The starting design is a 63-residue minibinder that lies against its target, a GyrI-like domain-containing protein from Bacillaceae, mainly through its second helix. Every structure and binding effect described here is computed rather than measured.

Target sequence: MQAKIVEKEALTAVGYCWKGTFEQAGAGEIRSLMSQFREKMNEIPYLTSKESILGLSFDVSKEGFTYYICREVHKVDELPNGMKAVSIPSLTYATYKHSVDQDIEESYSTIYKWMKEKGYAEDDKQKLTHFEIYPMKYDPMRDRPELTINIPIVTKGIKND

Starting design: MSERERRSFARAARAKIESILRRLKRKKKKKKSSSSDKILLAIAVFLVVFYLSPPSQLEEEEE

Computed backbone of the complex, before any changes:
Amino acid sequence: MQAKIVEKEALTAVGYCWKGTFEQAGAGEIRSLMSQFREKMNEIPYLTSKESILGLSFDVSKEGFTYYICREVHKVDELPNGMKAVSIPSLTYATYKHSVDQDIEESYSTIYKWMKEKGYAEDDKQKLTHFEIYPMKYDPMRDRPELTINIPIVTKGIKND
Amino acid sequence: MSERERRSFARAARAKIESILRRLKRKKKKKKSSSSDKILLAIAVFLVVFYLSPPSQLEEEEE
């Protein structure tokens, strides 16, 4: 319920990558991506977490976006067929936990408004626009989303070493 | 949640996505992305991923 700042170490994840328009996403391409991932996600070795899935959104604009549905790993060896590895550097995030009893529009508005009020700016230099962490047990047919929103931010004081 | 509820959520999500995209398209060109634009786009991504991507198991592929 409360927004906060979290520094996260570099991470590597393995999963499926998709790129397209919002129209393509809504017409079934994201549905297909998620179906494929759920069939194959247990083939991913070296998992850092057994309970979480990451949804990474890159280059989000009115033209479309790039999306990874993936799981964090501590080592990359051979990849399941069709999967890709993606690496995120160490970054600082504004985070907000979205609960099943909340409206997602309100949650996103809350975290962005909180950032503005606190003087945190989005890190526009990163291709990663935001990501969600959600439980592997989430069933979109039966469950409302429960997830943690992560938005990369510019750290105060550009010199910190 | 029932299938009727799920279809209602999907319909509402699609309408919202269309509204967001139409609003962004109407804005004057070359205005740099503002914080409000980014909020709307983040909401649109969430909607297509979590409300328009269910369920992989349902195979109503009768066209």
């Amino acid at each position: 319920m409360q927004a906060k700042i979290v520094e996260k170490e570099a991470l590597t994840a393995v999963g499926y990558c998709w790129k397209g328009t919002f129209e393509q996403a809504g017409a079934g391409e994201i549905r297909s991506l998620m179906s494929q991932f759920r069939e194959k996600m247990n083939e991913i070795p070296y998992l850092t977490s057994k309970e979480s899935i990451l949804g990474l959104s890159f280059d989000v604009s009115k033209e479309g976006f790039t999306y990874y549905i993936c799981r964090e790993v501590h080592k990359v060896d051979e990849l399941p067929n069709g999967m890709k590895a993606v690496s995120i550097p160490s970054l600082t995030y504004a985070t907000y936990k979205h609960s099943v009893d909340q409206d997602i529009e309100e949650s996103y508005s809350t975290i962005y408004k909180w950032m503005k009020e606190k003087g945190y700016a989005e890190d526009d230099k990163q291709k990663l626009t935001h990501f969600e962490i959600y439980p592997m047990k989430y069933d979109p047919m039966r469950d409302r989303p429960e997830l943690t929103i992560n938005i990369p931010i510019v750290t105060k004081g550009i010199k910190n070493d | 949640m029932s299938e009727r509820e799920r279809r209602s959520f999907a319909r509402a999500a699609r309408a919202k996505i269309e509204s967001i995209l139409r609003r962004l398209k109407r804005k004057k060109k070359k205005k740099k992305s503002s914080s409000s634009d980014k909020i709307l786009l983040a909401i649109a991504v969430f909607l297509v991923v979590f409300y328009l991507s269910p369920p992989s198991q349902l195979e109503e592929e009768e066209e």

Hydrophobic side chains along that helix meet target residues including Phe22, Phe65, Tyr108 and Tyr112. The binder's first helix adds contacts with the target's Phe22, Lys62, Glu105 and Met141.

Against the target, the L24Y/L41N mutant is predicted to perform worse than the starting design. Binder Leu24 touches the target's Lys62, and Leu41 rests against its Phe22, Val60 and Ser61. The mutant has no reliable pose, so its contacts are unknown and neither mutation can be singled out.

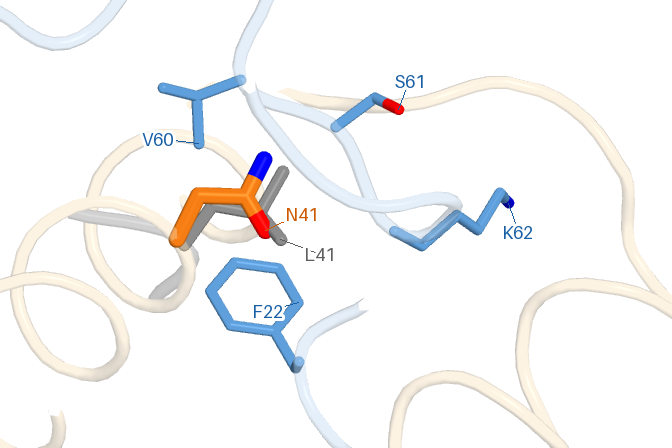
L41N near target Phe22, Val60, Ser61 and Lys62, with the old side chain gray, the new one orange and target residues blue. These views use one predicted model apiece and draw its polar contacts as dashes; some don't hold up in repeat predictions, and the text doesn't count them.

V48I with Q57E yields a binder predicted to grip the target far more firmly, and it becomes the working design. In the second helix, Val48 meets the target's Phe22, Ala25 and Phe65, whereas the longer Ile48 trades Phe65 for Gly26 and Ile30. In the third helix, Glu57 only grazes the target's Met141, where Gln57 has no stable contact. Fuller packing at 48 is a plausible cause, but the mutations are not tested separately.

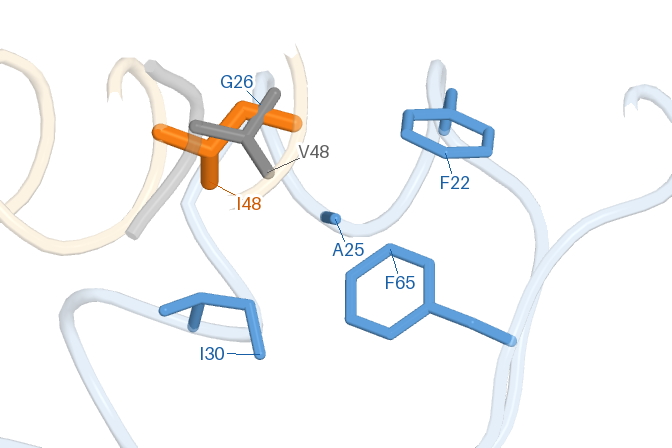
V48I with target Phe22, Ala25, Gly26, Ile30 and Phe65.

Think of L41M as a predicted downgrade to binding. Met41 keeps leucine's contacts with the target's Phe22, Val60 and Ser61 and adds Lys62, while binder Arg6 loses a hydrogen bond to the target's Met141 backbone. Branched leucine may fit here better than flexible methionine despite touching less.

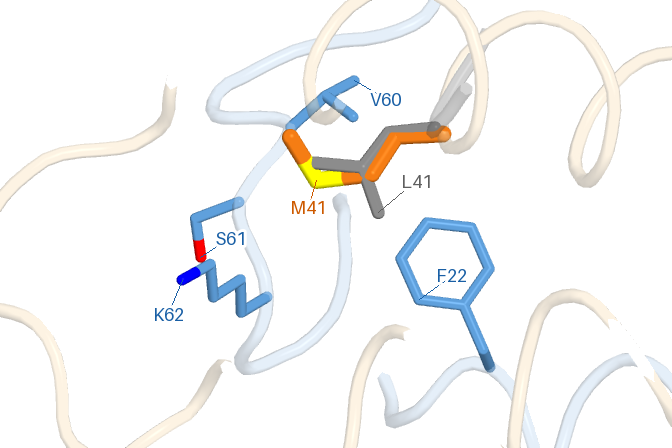
L41M with target Phe22, Val60, Ser61 and Lys62.

The E59D mutant is expected to perform on a par with the working design, which is retained. Glu59, in the third helix, only brushes the target's Arg31, whereas Asp59 forms a salt bridge with it. This peripheral charge pair apparently adds little.

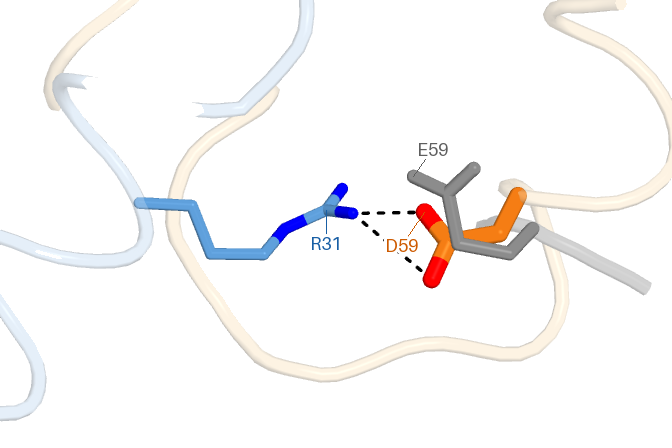
E59D with target Arg31.

I48L yields a binder modelled to grip less firmly than the working design. Leu48 gives up the target's Gly26 and Ile30 and returns to Phe65, reproducing the contacts of the original valine. Since leucine and isoleucine are isomers, shape seems to matter here more than size.

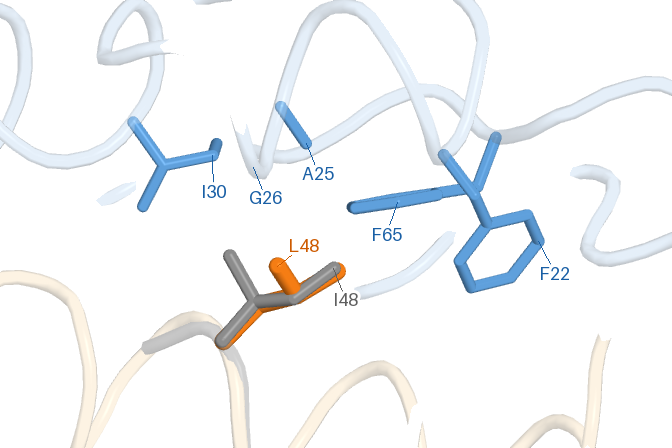
I48L with target Phe22, Ala25, Gly26, Ile30 and Phe65.

I39M counts as a predicted upgrade to binding and is carried forward. Ile39, early in the second helix, touches only the target's Tyr112, while Met39 also reaches Tyr108 and Ser109. A long, unbranched side chain probably lies more easily along this face of the target helix.

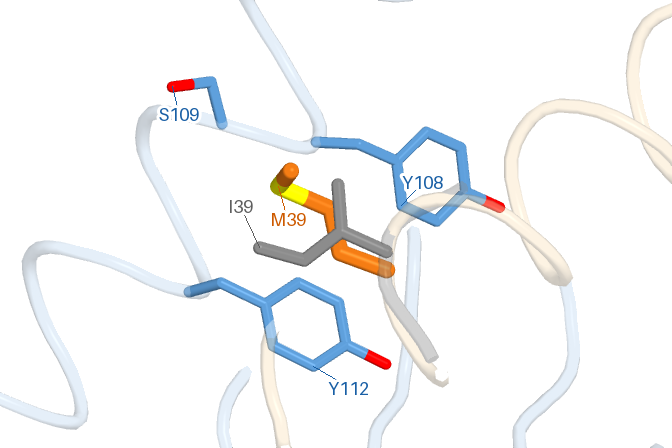
I39M with target Tyr108, Ser109 and Tyr112.

Against the target, the V45I mutant is predicted to outperform the working design, and replaces it. Val45, midway along the second helix, sits against the target's Phe22, Phe65 and Tyr67, and Ile45 keeps these while adding Val60. The extra carbon likely fills this largely aromatic pocket more completely.

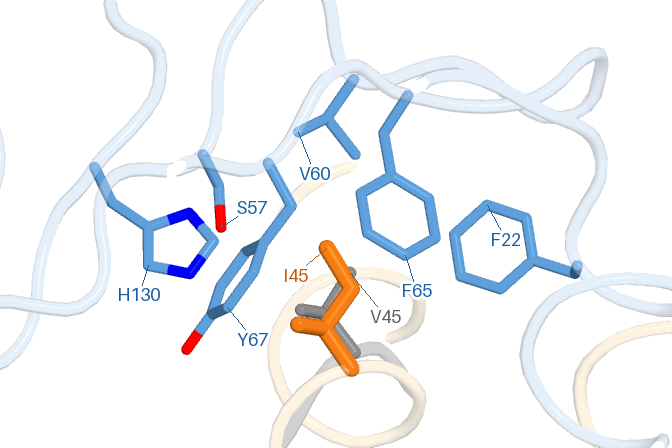
V45I with target Phe22, Ser57, Val60, Phe65, Tyr67 and His130.

L41M with I43V gives a binder expected to hold the target less firmly than the working design. Met41 lacks the contact that Leu41 now makes with the target's Lys62, while Val43, like Ile43, meets its Glu105 and Tyr108. L41M is already unfavorable alone, so the effect of I43V remains unclear.

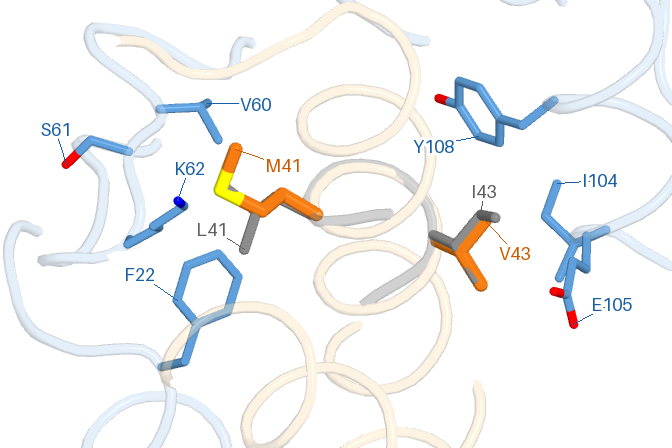
L41M and I43V with target Phe22, Val60, Ser61, Lys62, Ile104, Glu105 and Tyr108.

Think of S53P as a computed downgrade to binding. Ser53, in the loop after the second helix, lies against the target's Ile30 and Arg31 and hydrogen-bonds to the Arg31 backbone. Pro53 cannot donate a hydrogen bond and only skims Arg31. Binder Pro54 and Pro55 also lose the target's Pro140 and Met141, respectively, suggesting that the loop shifts.

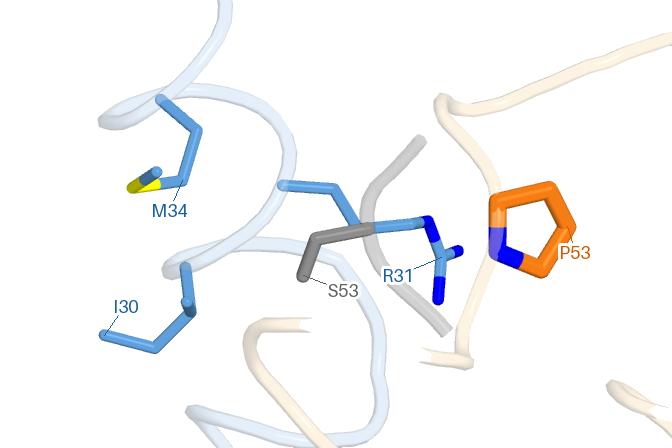
S53P with target Ile30, Arg31 and Met34.

The F46P mutant fares worse than the working design in the prediction. Phe46 nestles among the target's His98, Ile104, Pro145 and Leu147, whereas Pro46 reaches only Ile104 and Tyr108. Proline probably both underfills this pocket and strains the binder's main helix.

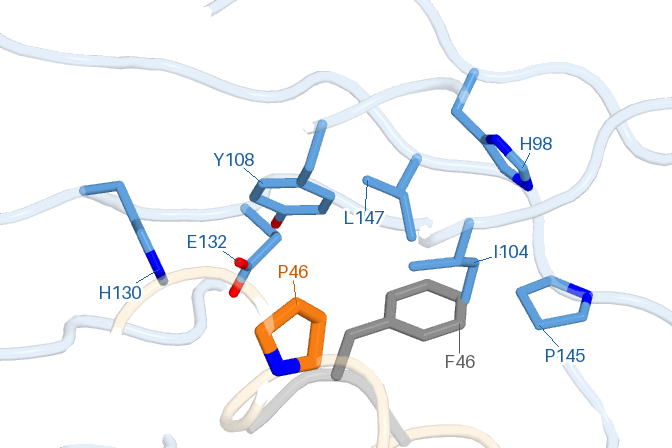
F46P with target His98, Ile104, Tyr108, His130, Glu132, Pro145 and Leu147.

L58G yields a binder predicted to grip just as firmly, and the working design is unchanged. Neither leucine nor glycine at this third-helix position makes lasting contact with the target, which likely explains the tolerance.

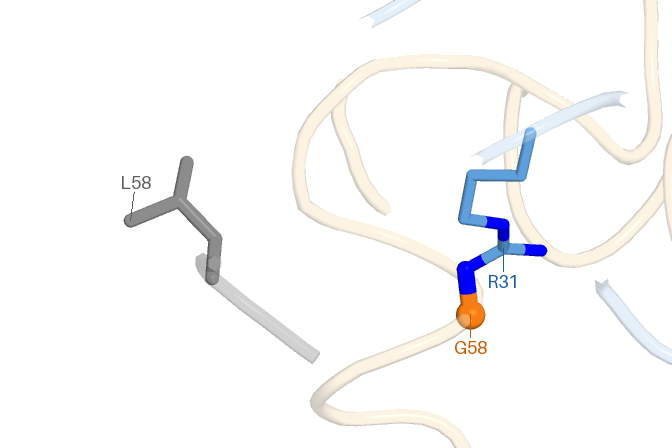
L58G near target Arg31, with the previous binder overlaid on the new pose.

M1E with R6A amounts to a large predicted downgrade. Binder Met1 rests on the target's Arg144 and forms a backbone hydrogen bond with Arg142, while Arg6 lies against Met141 and hydrogen-bonds to its backbone. Neither Glu1 nor Ala6 keeps a stable contact. The binder's N-terminal end thus appears to anchor this target loop, though each residue's share is unresolved.

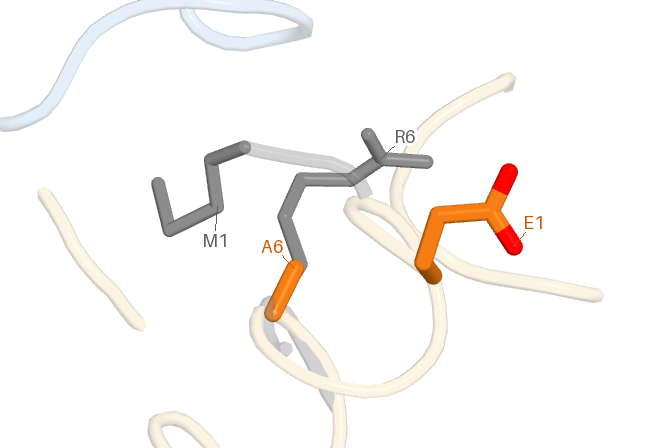
M1E and R6A, with the previous binder overlaid on the new pose.

The D37E/S53P mutant is predicted to perform far worse than the working design. Glu37, in the second helix, reaches the target's Lys62, where Asp37 has no settled contact. Pro53 again loses Ile30 and the hydrogen bond to Arg31 on the target. The drop exceeds that for S53P alone, and the contacts do not clearly explain why.

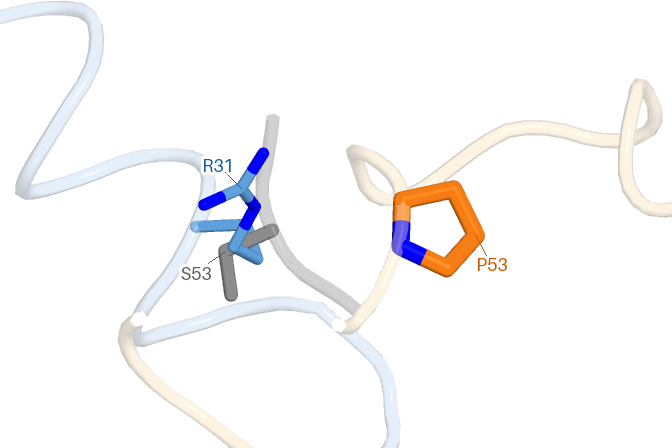
S53P near target Arg31, with the previous binder overlaid on the new pose.

A42K gives a binder expected to grip about as firmly as the working design, and it is not adopted. Ala42 touches the target's Tyr108 and His130. Lys42 keeps both, adds Tyr112 and Ile151, hydrogen-bonds to Tyr112 and forms a salt bridge with Glu122. Binder Ser35 meanwhile loses its hydrogen bond to Glu122, and this, together with the cost of partly burying a charge, may cancel the gains.

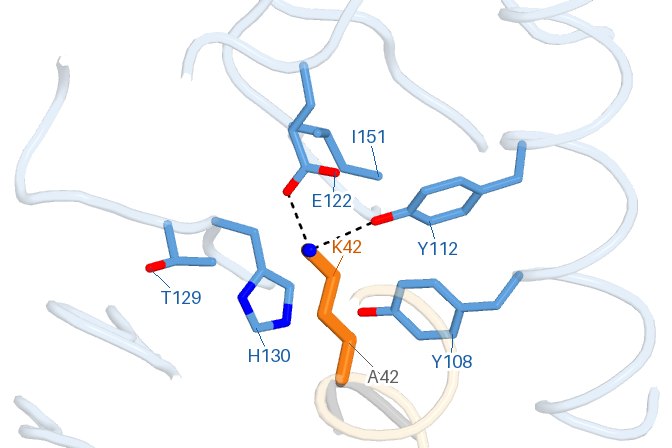
A42K with target Tyr108, Tyr112, Glu122, Thr129, His130 and Ile151.

Think of R6M with L41M as a modelled downgrade to binding. Met6 lacks arginine's hydrogen bond to the target's Met141 and only grazes Pro140, Met141 and Asp143. Met41 again misses the target's Lys62. Because L41M is unfavorable by itself, the decline cannot be assigned to R6M.

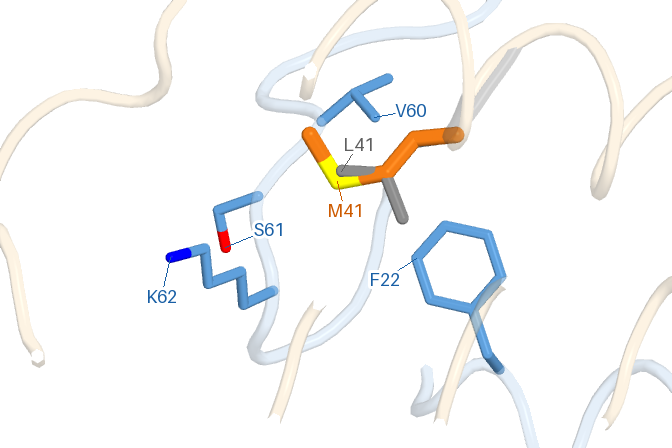
L41M with target Phe22, Val60, Ser61 and Lys62.

Against the target, the V49F mutant is predicted to fall short of the working design. Val49, late in the second helix, meets the target's Met34 and Tyr67. Phe49 adds Ile30 and Phe65, but binder Ser53 loses its hydrogen bond to the target's Arg31. The ring may be too bulky to let the neighboring loop settle.

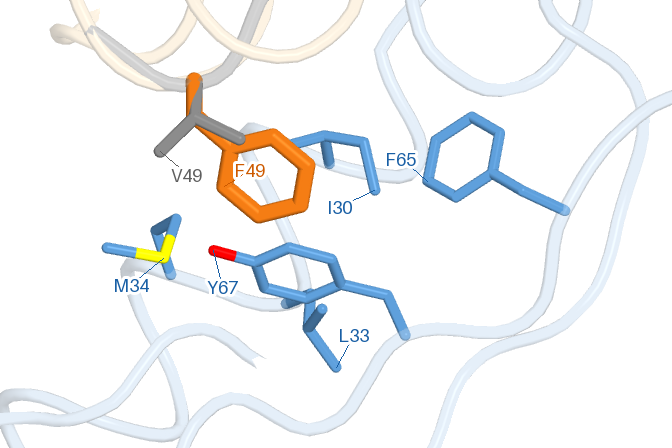
V49F with target Ile30, Leu33, Met34, Phe65 and Tyr67.

L21I yields a binder computed to hold on just as firmly, leaving the working design in place. Both side chains reach from the first helix to the target's Phe22, so this site seems indifferent to their branching.

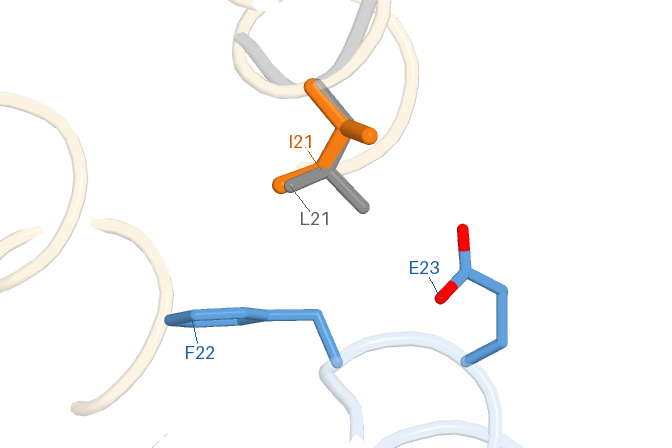
L21I with target Phe22 and Glu23.

The best design overall carries I39M, V45I, V48I and Q57E. Its interface is modelled with confidence, and it is predicted to bind far better than the starting design.

Final design: MSERERRSFARAARAKIESILRRLKRKKKKKKSSSSDKMLLAIAIFLIVFYLSPPSELEEEEE

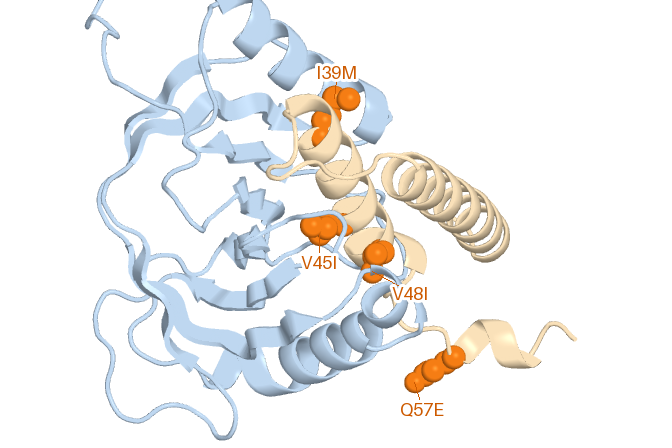
The final complex, with the target pale blue, the binder pale orange and side chains that differ from the start as orange spheres.

For this target, the predictions favor a central binder helix with closely fitted hydrophobic side chains. They prefer Met39 along the target's Tyr108, Ser109 and Tyr112, Leu41 against its Phe22 and Val60, and Ile45 among its Phe22, Phe65 and Tyr67. Binder Phe46 suits the target pocket around Ile104 and Leu147, Ile48 reaches the target's Gly26 and Ile30, and the compact Val49 fits beside its Met34 and Tyr67.

At the edges, the predictions favor keeping binder Ser53 hydrogen-bonded to the target's Arg31, and binder Met1 and Arg6 together on the target loop from Met141 to Arg144. They disfavor proline at binder positions 46 and 53, methionine at 41, leucine at 48 and phenylalanine at 49. Positions 21 and 58 tolerate the changes tried, and new salt bridges from 42 or 59 bring no predicted gain, so fit appears to matter more than added contacts.